Mutating an antibody Fv against a Ceratobasidium theobromae protein

The target was a putative effector protein from Ceratobasidium theobromae.

Target sequence: MQLINFLAFVGTSFLALGGVQAAENFRATCKDIKLKSNTVLQASCQKADGKYSSSSLDLNKCIVNNNWKLQCQANGNFGNSCRNCSYQDFGALYCYCDPGSNFASINLDTCIGNNNGQLFCFL

Starting Fv, with each chain numbered sequentially: VH: EVQLVQSGAEVKKPGSSVKVSCKASGYTFTSSVIHWVRQAPGQGLEWIGYIEPLNDEAKYAQKFQGRVTLTSDKSTSTAYMELSSLRSEDTAVYYCARHNVTNPSWDVWGQGTTVTVSS VL: DIQMTQSPSSLSASVGDRVTITCRASEHPPRLTSWYQQKPGKVPKLLIYNAHSLAEGVPSRFSGSGSGTDFTLTISSLQPEDVATYYCQHSFLGPYTFGQGTRLEIK

The two are predicted to dock like this:
């Protein structure tokens, strides 16, 4: 969803606006992205005033493991069944998940946004 | 069906530039990365760089720094590779490939564009 | 910069043979090595991703293995249509380096 109208779409795109409102696709406005402790996403994210602030988000709040399919879901607690997770190029999260420690992945831009410098679950 | 369709063959003189297009269809263009690879006659695959349509970020192999520009146009779902200051050793087939970021794979390749550089 | 070195450079085998191609990374990469097949005159085709995972539509005679710096593509029973050049590729954080290729022919 791109930012098209002033009210309905303001938070869906980072266009030549004077800062960042709540938006999906956190990678458009965040940098220095890394994963800690298997489940905690960290990044430096742009605020509405154009400045960057450090933010952390426990991805258990945003992601579920459904039989090796990682999906966006509030409080999905994927970390209970997924291990050896890593943040990959271009916003992918790669994990090995129960049952059987099988490979699973998700594009984090589908679930994670930036609200005025703070990572949040965009569900 | 996911497809990458590239522009047609080019014959160029040394010192000129070439711009190859790669039109994507069948998927959300901004959800993937487009890599460019070339293959000189009888040679192996050589990575040139990528363009990420989501944020217009490009990266280049060191060999091509300063001569290549990778861009994309979200409105037409098209990636472009421009290579300047052409030499005879730039004669190759140039491919675009989709990087499916949720699998660490380049699962869809364009048909290739032959660029011939001759005097 | 990770370099990928394939062995052998060329290989000739009979239909039905077990064929093994190896790829060595210059550093300890993550398990994000891919294998591609390129038949003469054709575009490259993905066979294996994440070192072990078979791409969709790839025959089960192909398999990938490896850990640390050493990765292997195996064809359990060579078929005539497997004549191709095979490439390994490092696919974790650029540069996205290809091996030099292994040309496979039928005796």
């Amino acid at each position: 969803m791109q930012l098209i109208n002033f009210l309905a779409f303001v938070g869906t795109s980072f266009l030549a606006l004077g800062g960042v409102q709540a938006a999906e696709n956190f990678r458009a406005t965040c940098k220095d992205i890394k994963l800690k402790s298997n489940t905690v996403l960290q990044a430096s994210c742009q605020k509405a005033d154009g400045k960057y602030s450090s933010s952390s988000l426990d991805l258990n709040k945003c992601i579920v493991n459904n039989n090796w399919k990682l999906q966006c879901q509030a409080n999905g607690n994927f970390g209970n069944s997924c291990r050896n997770c890593s943040y990959q190029d271009f916003g992918a999260l790669y994990c090995y998940c129960d049952p059987g420690s099988n490979f699973a992945s998700i594009n984090l831009d589908t679930c994670i946004g930036n609200n005025n410098g703070q990572l949040f679950c965009f569900l | 069906e996911v497809q990458l369709v590239q522009s047609g063959a080019e014959v160029k003189k040394p010192g000129s530039s070439v711009k190859v297009s790669c039109k994507a269809s069948g998927y959300t263009f901004t959800s993937s990365v487009i890599h460019w690879v070339r293959q000189a006659p009888g040679q192996g695959l050589e990575w040139i760089g990528y363009i990420e349509p989501l944020n217009d970020e490009a990266k280049y192999a060191q060999k091509f720094q300063g001569r290549v520009t990778l861009t994309s146009d979200k409105s037409t779902s098209t990636a472009y590779m421009e290579l300047s200051s052409l030499r005879s050793e730039d004669t190759a087939v140039y491919y675009c490939a989709r990087h499916n970021v949720t699998n660490p794979s380049w699962d869809v390749w364009g048909q290739g564009t032959t660029v011939t550089v001759s005097s | 910069d990770i370099q990928m070195t394939q062995s052998p450079s060329s290989l000739s085998a009979s239909v039905g043979d077990r064929v093994t191609i190896t790829c060595r990374a210059s550093e300890h990469p993550p398990r994000l090595t891919s294998w591609y097949q390129q038949k003469p005159g054709k575009v490259p085709k993905l066979l294996i991703y994440n070192a072990h995972s078979l791409a969709e539509g790839v025959p089960s005679r192909f398999s990938g293995s490896g850990s640390g710096t050493d990765f292997t593509l195996t064809i359990s029973s060579l078929q005539p249509e497997d004549v191709a050049t095979y490439y390994c590729q490092h696919s974790f954080l650029g540069p996205y380096t290809f091996g030099q290729g292994t040309r496979l022919e039928i005796k």

All structures and effects on binding described here were predicted by computation, and none was measured.

The first mutant carried VL N50R, replacing an asparagine that hydrogen-bonded to target Tyr96 and lay against Phe103. Predicted binding was unchanged, and the mutation was not kept. Arginine still touched Phe103 but made no bond to Tyr96, suggesting that this bond was dispensable.

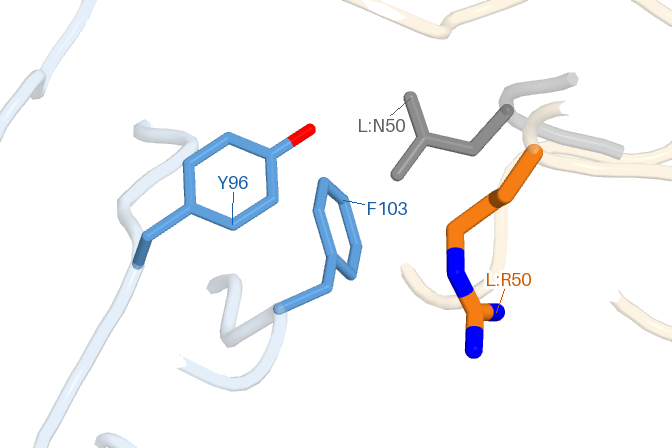
VL N50R beside target Tyr96 and Phe103, with the old side chain in gray, the new one in orange and target residues in blue. In every panel, a dashed line is a polar contact in that particular model; some don't hold up in repeat predictions, and the text doesn't count them.

VH V101I enlarged a CDR-H3 valine that rested on target Phe90 and Asn107. It made no appreciable difference to predicted binding, so valine stayed. Isoleucine covered the same two residues and added a backbone hydrogen bond to target Tyr94, apparently to little benefit.

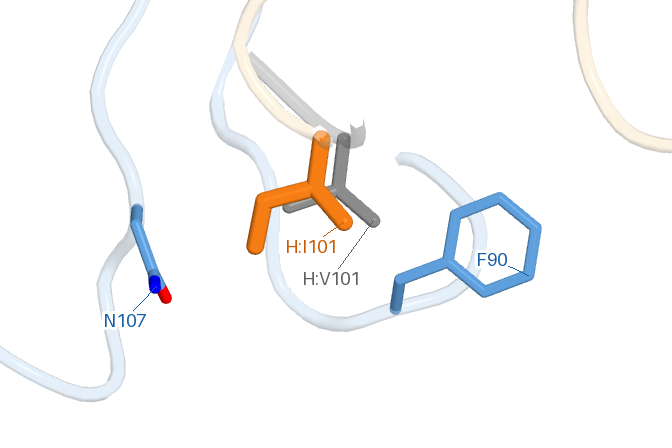
VH V101I with target Phe90 and Asn107.

In CDR-H1, VH V33I altered another valine touching target Phe90. Predicted binding held steady, and the mutation was set aside. Isoleucine preserved that contact, while gains and losses elsewhere, several around target Asp89, may have offset one another.

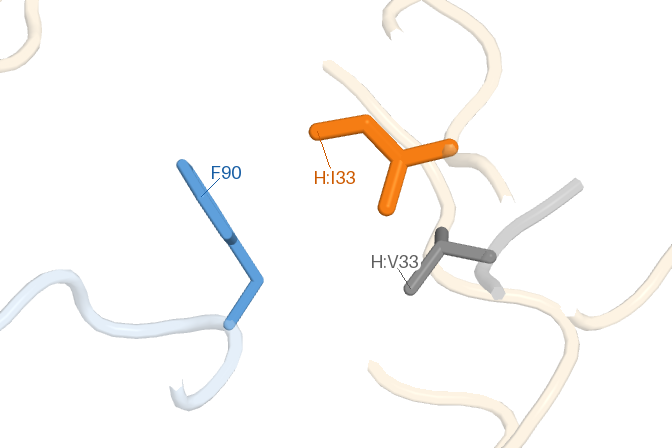
VH V33I next to target Phe90.

VL F92Y added a hydroxyl to a CDR-L3 ring lying against target Gln88. The mutant was predicted to bind about as well as the starting design and was not retained. Tyrosine also reached target Ser86, a contact that seemed to contribute little.

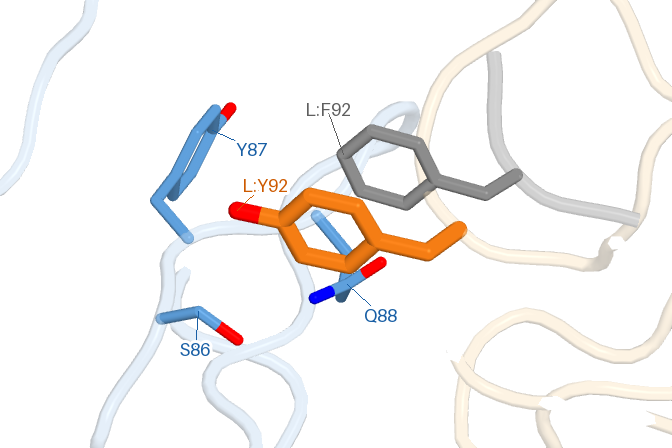
VL F92Y with target Ser86, Tyr87 and Gln88.

VL T33V and VL L93D were made together. Thr33 had no persistent contact with the target, whereas Leu93 touched target Asp89. The pair left predicted binding unchanged and was dropped. Val33 likewise made no lasting contact, and Asp93 put a negative charge near that of Asp89. The contacts did not explain why this was tolerated.

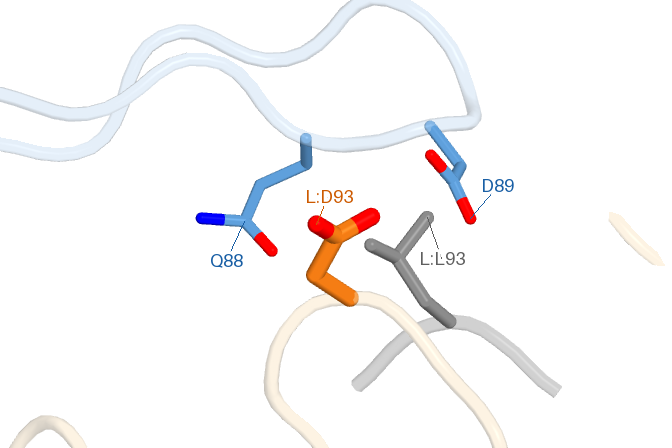
VL L93D near target Gln88 and Asp89.

VH E52V removed a CDR-H2 glutamate that formed a salt bridge with target Arg27. This was predicted to impair binding, and glutamate was retained. The mutant could not be placed reliably on the target, so its contacts were unknown, but loss of the charge pair was a plausible cause.

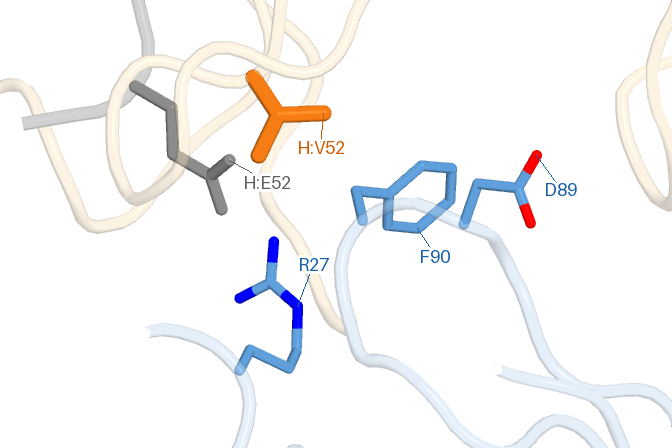
VH E52V with target Arg27, Asp89 and Phe90.

VH V101Q put a polar amide in place of the valine touching target Phe90 and Asn107. Predicted binding was greatly reduced, and the mutation was rejected. Again no dependable model of the complex emerged. A longer, polar side chain probably suited the surface of Phe90 poorly, since burying an amide is costly unless it finds hydrogen-bond partners.

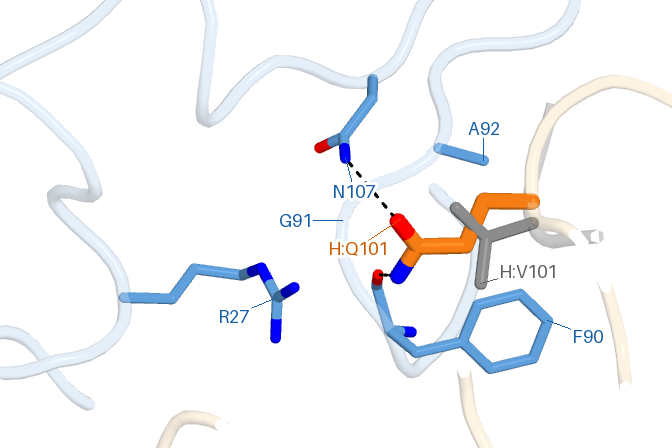
VH V101Q among target Arg27, Phe90, Gly91, Ala92 and Asn107.

VH N55Y replaced a CDR-H2 asparagine that only grazed target Arg27. Predicted binding improved, and this mutant became the best design so far. Tyrosine lay against target Arg27 and Ala28 and hydrogen-bonded to Asp109. Its ring and hydroxyl probably let it engage a helical patch largely beyond the reach of asparagine.

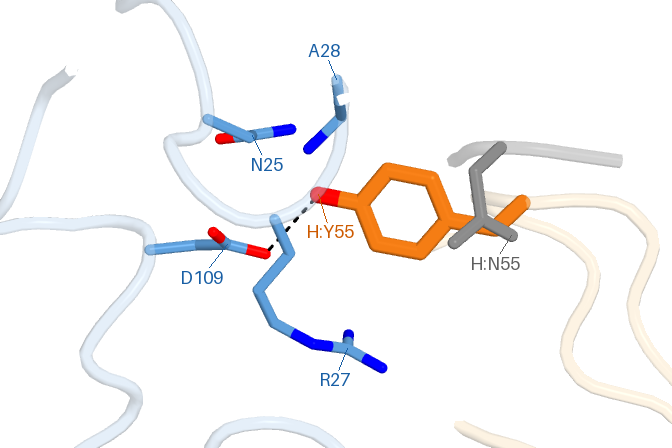
VH N55Y with target Asn25, Arg27, Ala28 and Asp109.

On that background, VH Y50S removed an aromatic ring that leaned on target Phe90. Predicted binding was about the same, and serine was not adopted. It still touched Phe90, and VL Arg31 gained a hydrogen bond to target Ser101. The large ring therefore appeared inessential.

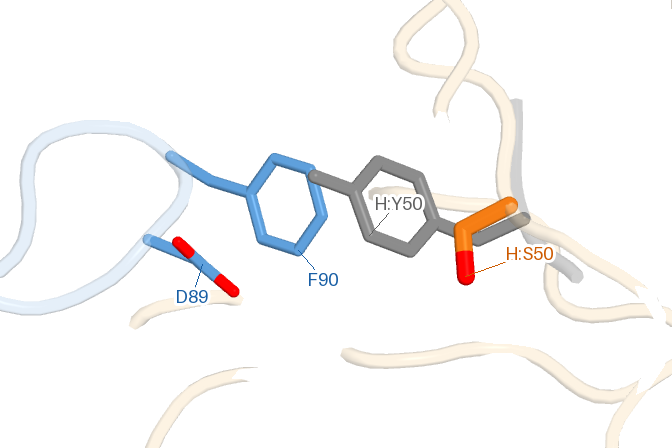
VH Y50S beside target Asp89 and Phe90.

VH V101L changed the valine that touched target Phe90 and Asn107 and now also bonded through its backbone to Tyr94. The mutation reduced predicted binding and was discarded. Leucine kept only the Phe90 contact, and neighboring VH Thr102 lost its backbone hydrogen bond to target Ser105 and its contacts with Ile106 and Asn107. Leucine branches one carbon farther from the backbone than valine, a shape that may have pushed the loop off this target strand.

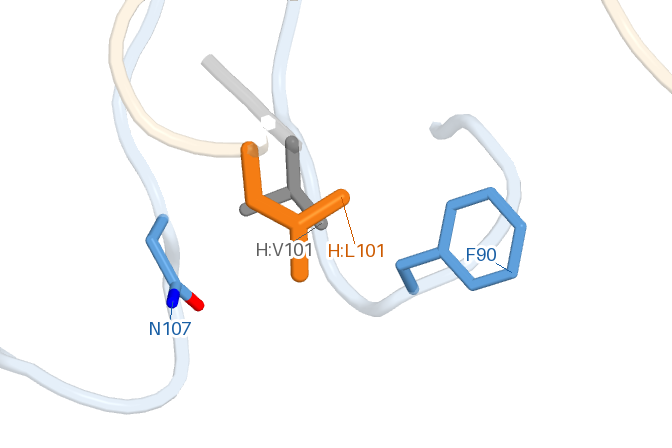
VH V101L with target Phe90 and Asn107.

The next mutant combined VH Y50F with VL G94S. The tyrosine had rested on target Phe90, and the glycine had made a backbone hydrogen bond to target Asp89. Together they were predicted to improve binding, and both mutations joined VH N55Y in the best design so far. VH Phe50 and VH Lys59 now touched Asp89, and VL Ser94 hydrogen-bonded to it. Hydrogen bonds also appeared from the VH Asn103 backbone to target Tyr94 and from VL Asn50 to target Tyr96, although VH Val101 lost target Asn107 and CDR-L3 lost packing against target Gln88. A better fit around Asp89 may have helped, but neither mutation could be credited alone.

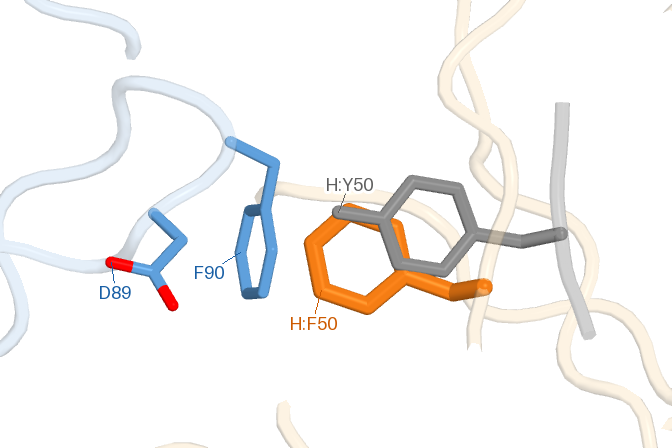
VH Y50F beside target Asp89 and Phe90.

VH N103G removed the side chain of the residue whose backbone bonded to target Tyr94. Predicted binding was sharply reduced, so asparagine stayed. Glycine made no stable target contact. VH His99 and VH Thr102 lost their hydrogen bonds to target Tyr94 and Ser105, respectively, and VH Pro104 left target Phe103. The flexibility of glycine probably unsettled much of CDR-H3.

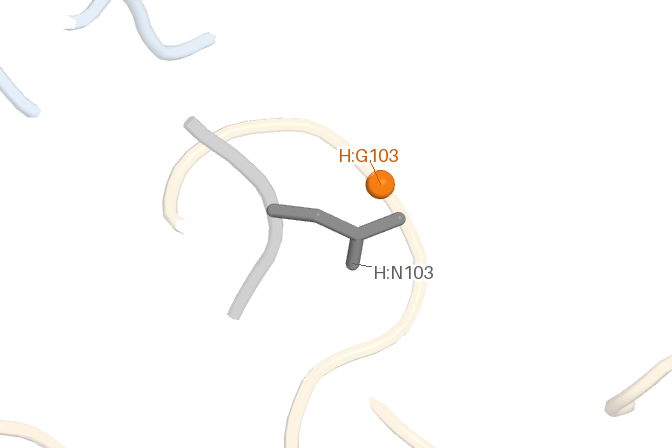
VH N103G, with the old binder overlaid on the new pose and no target residue near enough to draw.

In CDR-L1, VL P30Y replaced a proline that just brushed target Tyr96. It was predicted to impair binding and was not kept. Tyrosine contacted target Asn84 and Tyr96 and made a backbone hydrogen bond to the latter. However, VH His99 and VH Asn103 lost their bonds to target Tyr94, as did VL Asn50 to Tyr96. Accommodating the ring seemed to cost more elsewhere than it gained locally.

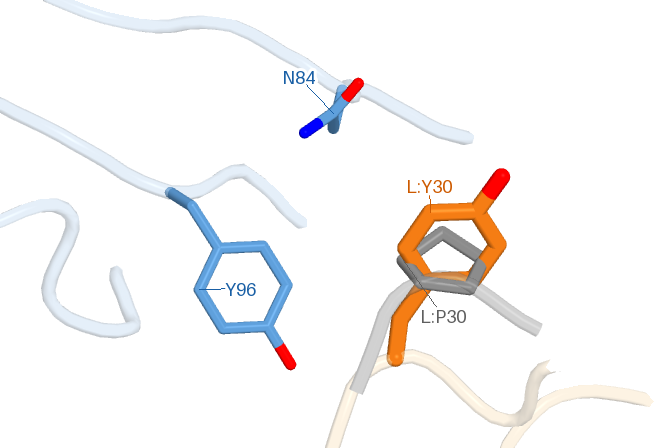
VL P30Y with target Asn84 and Tyr96.

VL N50W replaced the asparagine that bonded to target Tyr96 and touched both it and Phe103. A large reduction in predicted binding followed, and the mutation was rejected. Tryptophan retained only Phe103, and despite some new contacts elsewhere, VH His99, Val101 and Asn103 all lost hydrogen bonds to target Tyr94. Because arginine had earlier given up the Tyr96 bond without penalty, the rigid bulk of the indole was the likelier cause.

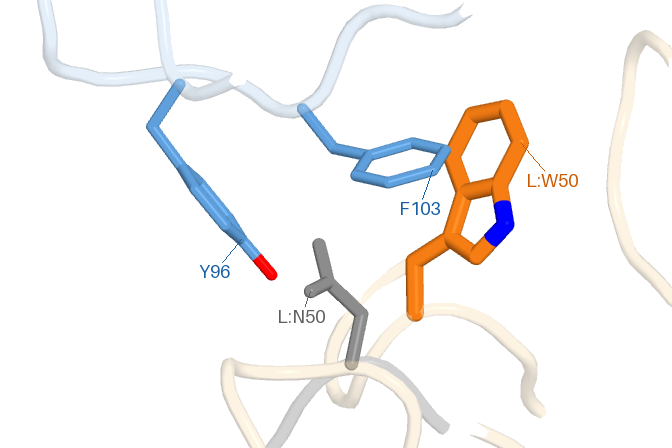
VL N50W beside target Tyr96 and Phe103.

VL P30V returned to the proline at the edge of target Tyr96. Predicted binding was unaffected, and proline remained. Valine made the same local contacts as tyrosine had, with target Asn84 and Tyr96, but without the losses elsewhere. This suggested that those contacts were worth little and that tyrosine had suffered from its size.

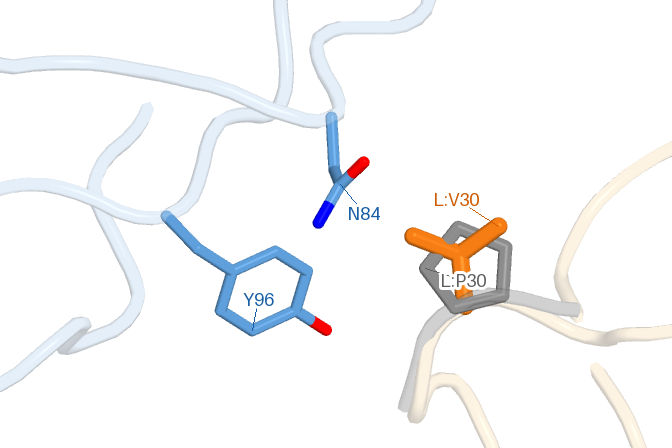
VL P30V with target Asn84 and Tyr96.

VH P104I was paired with VL L32S, changing a proline that lay on target Phe103 and a leucine that lay on target Tyr94. The pair was predicted to impair binding severely and was discarded. The Fv shifted and the positions traded partners, with Ile104 on Tyr94 and Ser32 on Phe103. VH His99 and VH Asn103 lost their bonds to Tyr94. Losing the rigidity of proline, the nonpolar surface of leucine, or both could have been responsible.

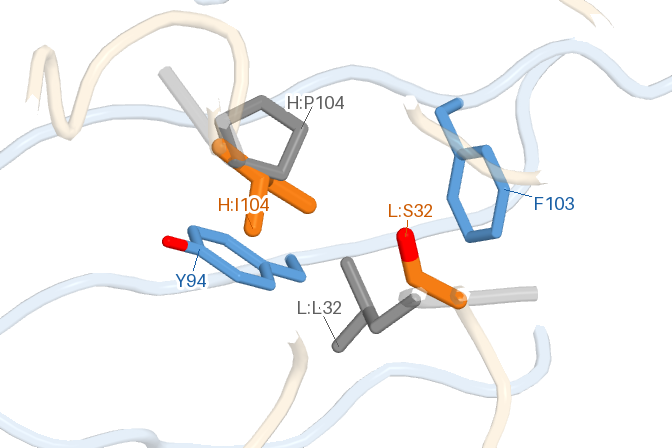
VH P104I and VL L32S near target Tyr94 and Phe103, with the old binder overlaid on the new pose.

VH V101I was then tried again, in the best design so far, where valine touched target Phe90 and made a backbone hydrogen bond to Tyr94. Predicted binding was improved, and the mutation was kept. Isoleucine preserved both interactions and regained target Asn107, while VL Asn50 lost contact with target Phe103. Branched like valine but one carbon larger, isoleucine probably filled a gap that had not existed in the starting design, where valine already reached Asn107.

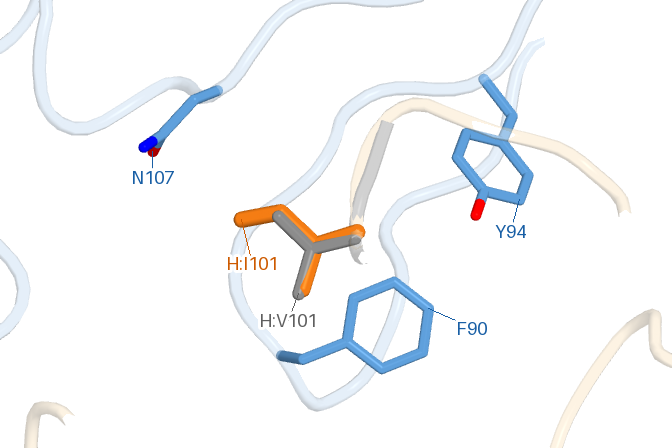
VH V101I with target Phe90, Tyr94 and Asn107.

This mutant was the best design overall, carrying VH Y50F, N55Y and V101I with VL G94S. Its predicted binding was greatly improved over the start, and its interface was modelled with confidence.

Final Fv: VH: EVQLVQSGAEVKKPGSSVKVSCKASGYTFTSSVIHWVRQAPGQGLEWIGFIEPLYDEAKYAQKFQGRVTLTSDKSTSTAYMELSSLRSEDTAVYYCARHNITNPSWDVWGQGTTVTVSS VL: DIQMTQSPSSLSASVGDRVTITCRASEHPPRLTSWYQQKPGKVPKLLIYNAHSLAEGVPSRFSGSGSGTDFTLTISSLQPEDVATYYCQHSFLSPYTFGQGTRLEIK

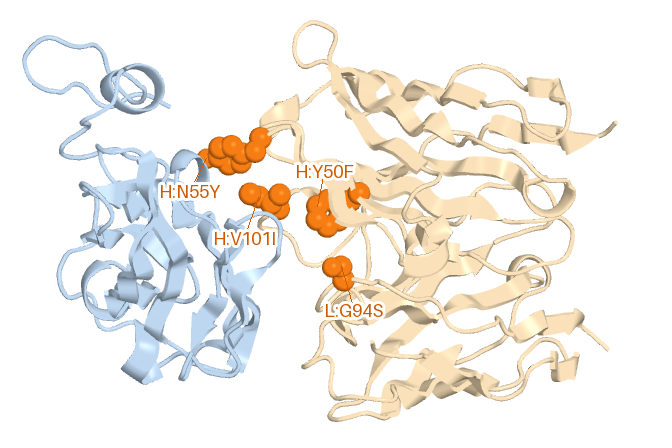
The final complex, with the target in pale blue, the binder in pale orange and side chains that differ from the start as orange spheres.

Taken together, the predictions favored a binder that surrounded target Phe90 with VH Val33, Phe50, His99 and Ile101. VH position 101 called for a nonpolar side chain branched close to the backbone, making isoleucine or valine preferable to leucine or glutamine. At the helical patch, they favored an acidic VH residue 52 opposite target Arg27 and a tyrosine at VH 55 reaching Ala28 and Asp109. Around target Asp89, VH Phe50 and the hydrogen-bonding VL Ser94 were favored as a pair.

The predictions also favored preserving the CDR-H3 hydrogen bonds to target Tyr94 and Ser105, since their loss repeatedly accompanied reduced predicted binding. That meant avoiding glycine at VH 103, bulky aromatic rings at VL 30 and VL 50, and the combination of VH P104I with VL L32S.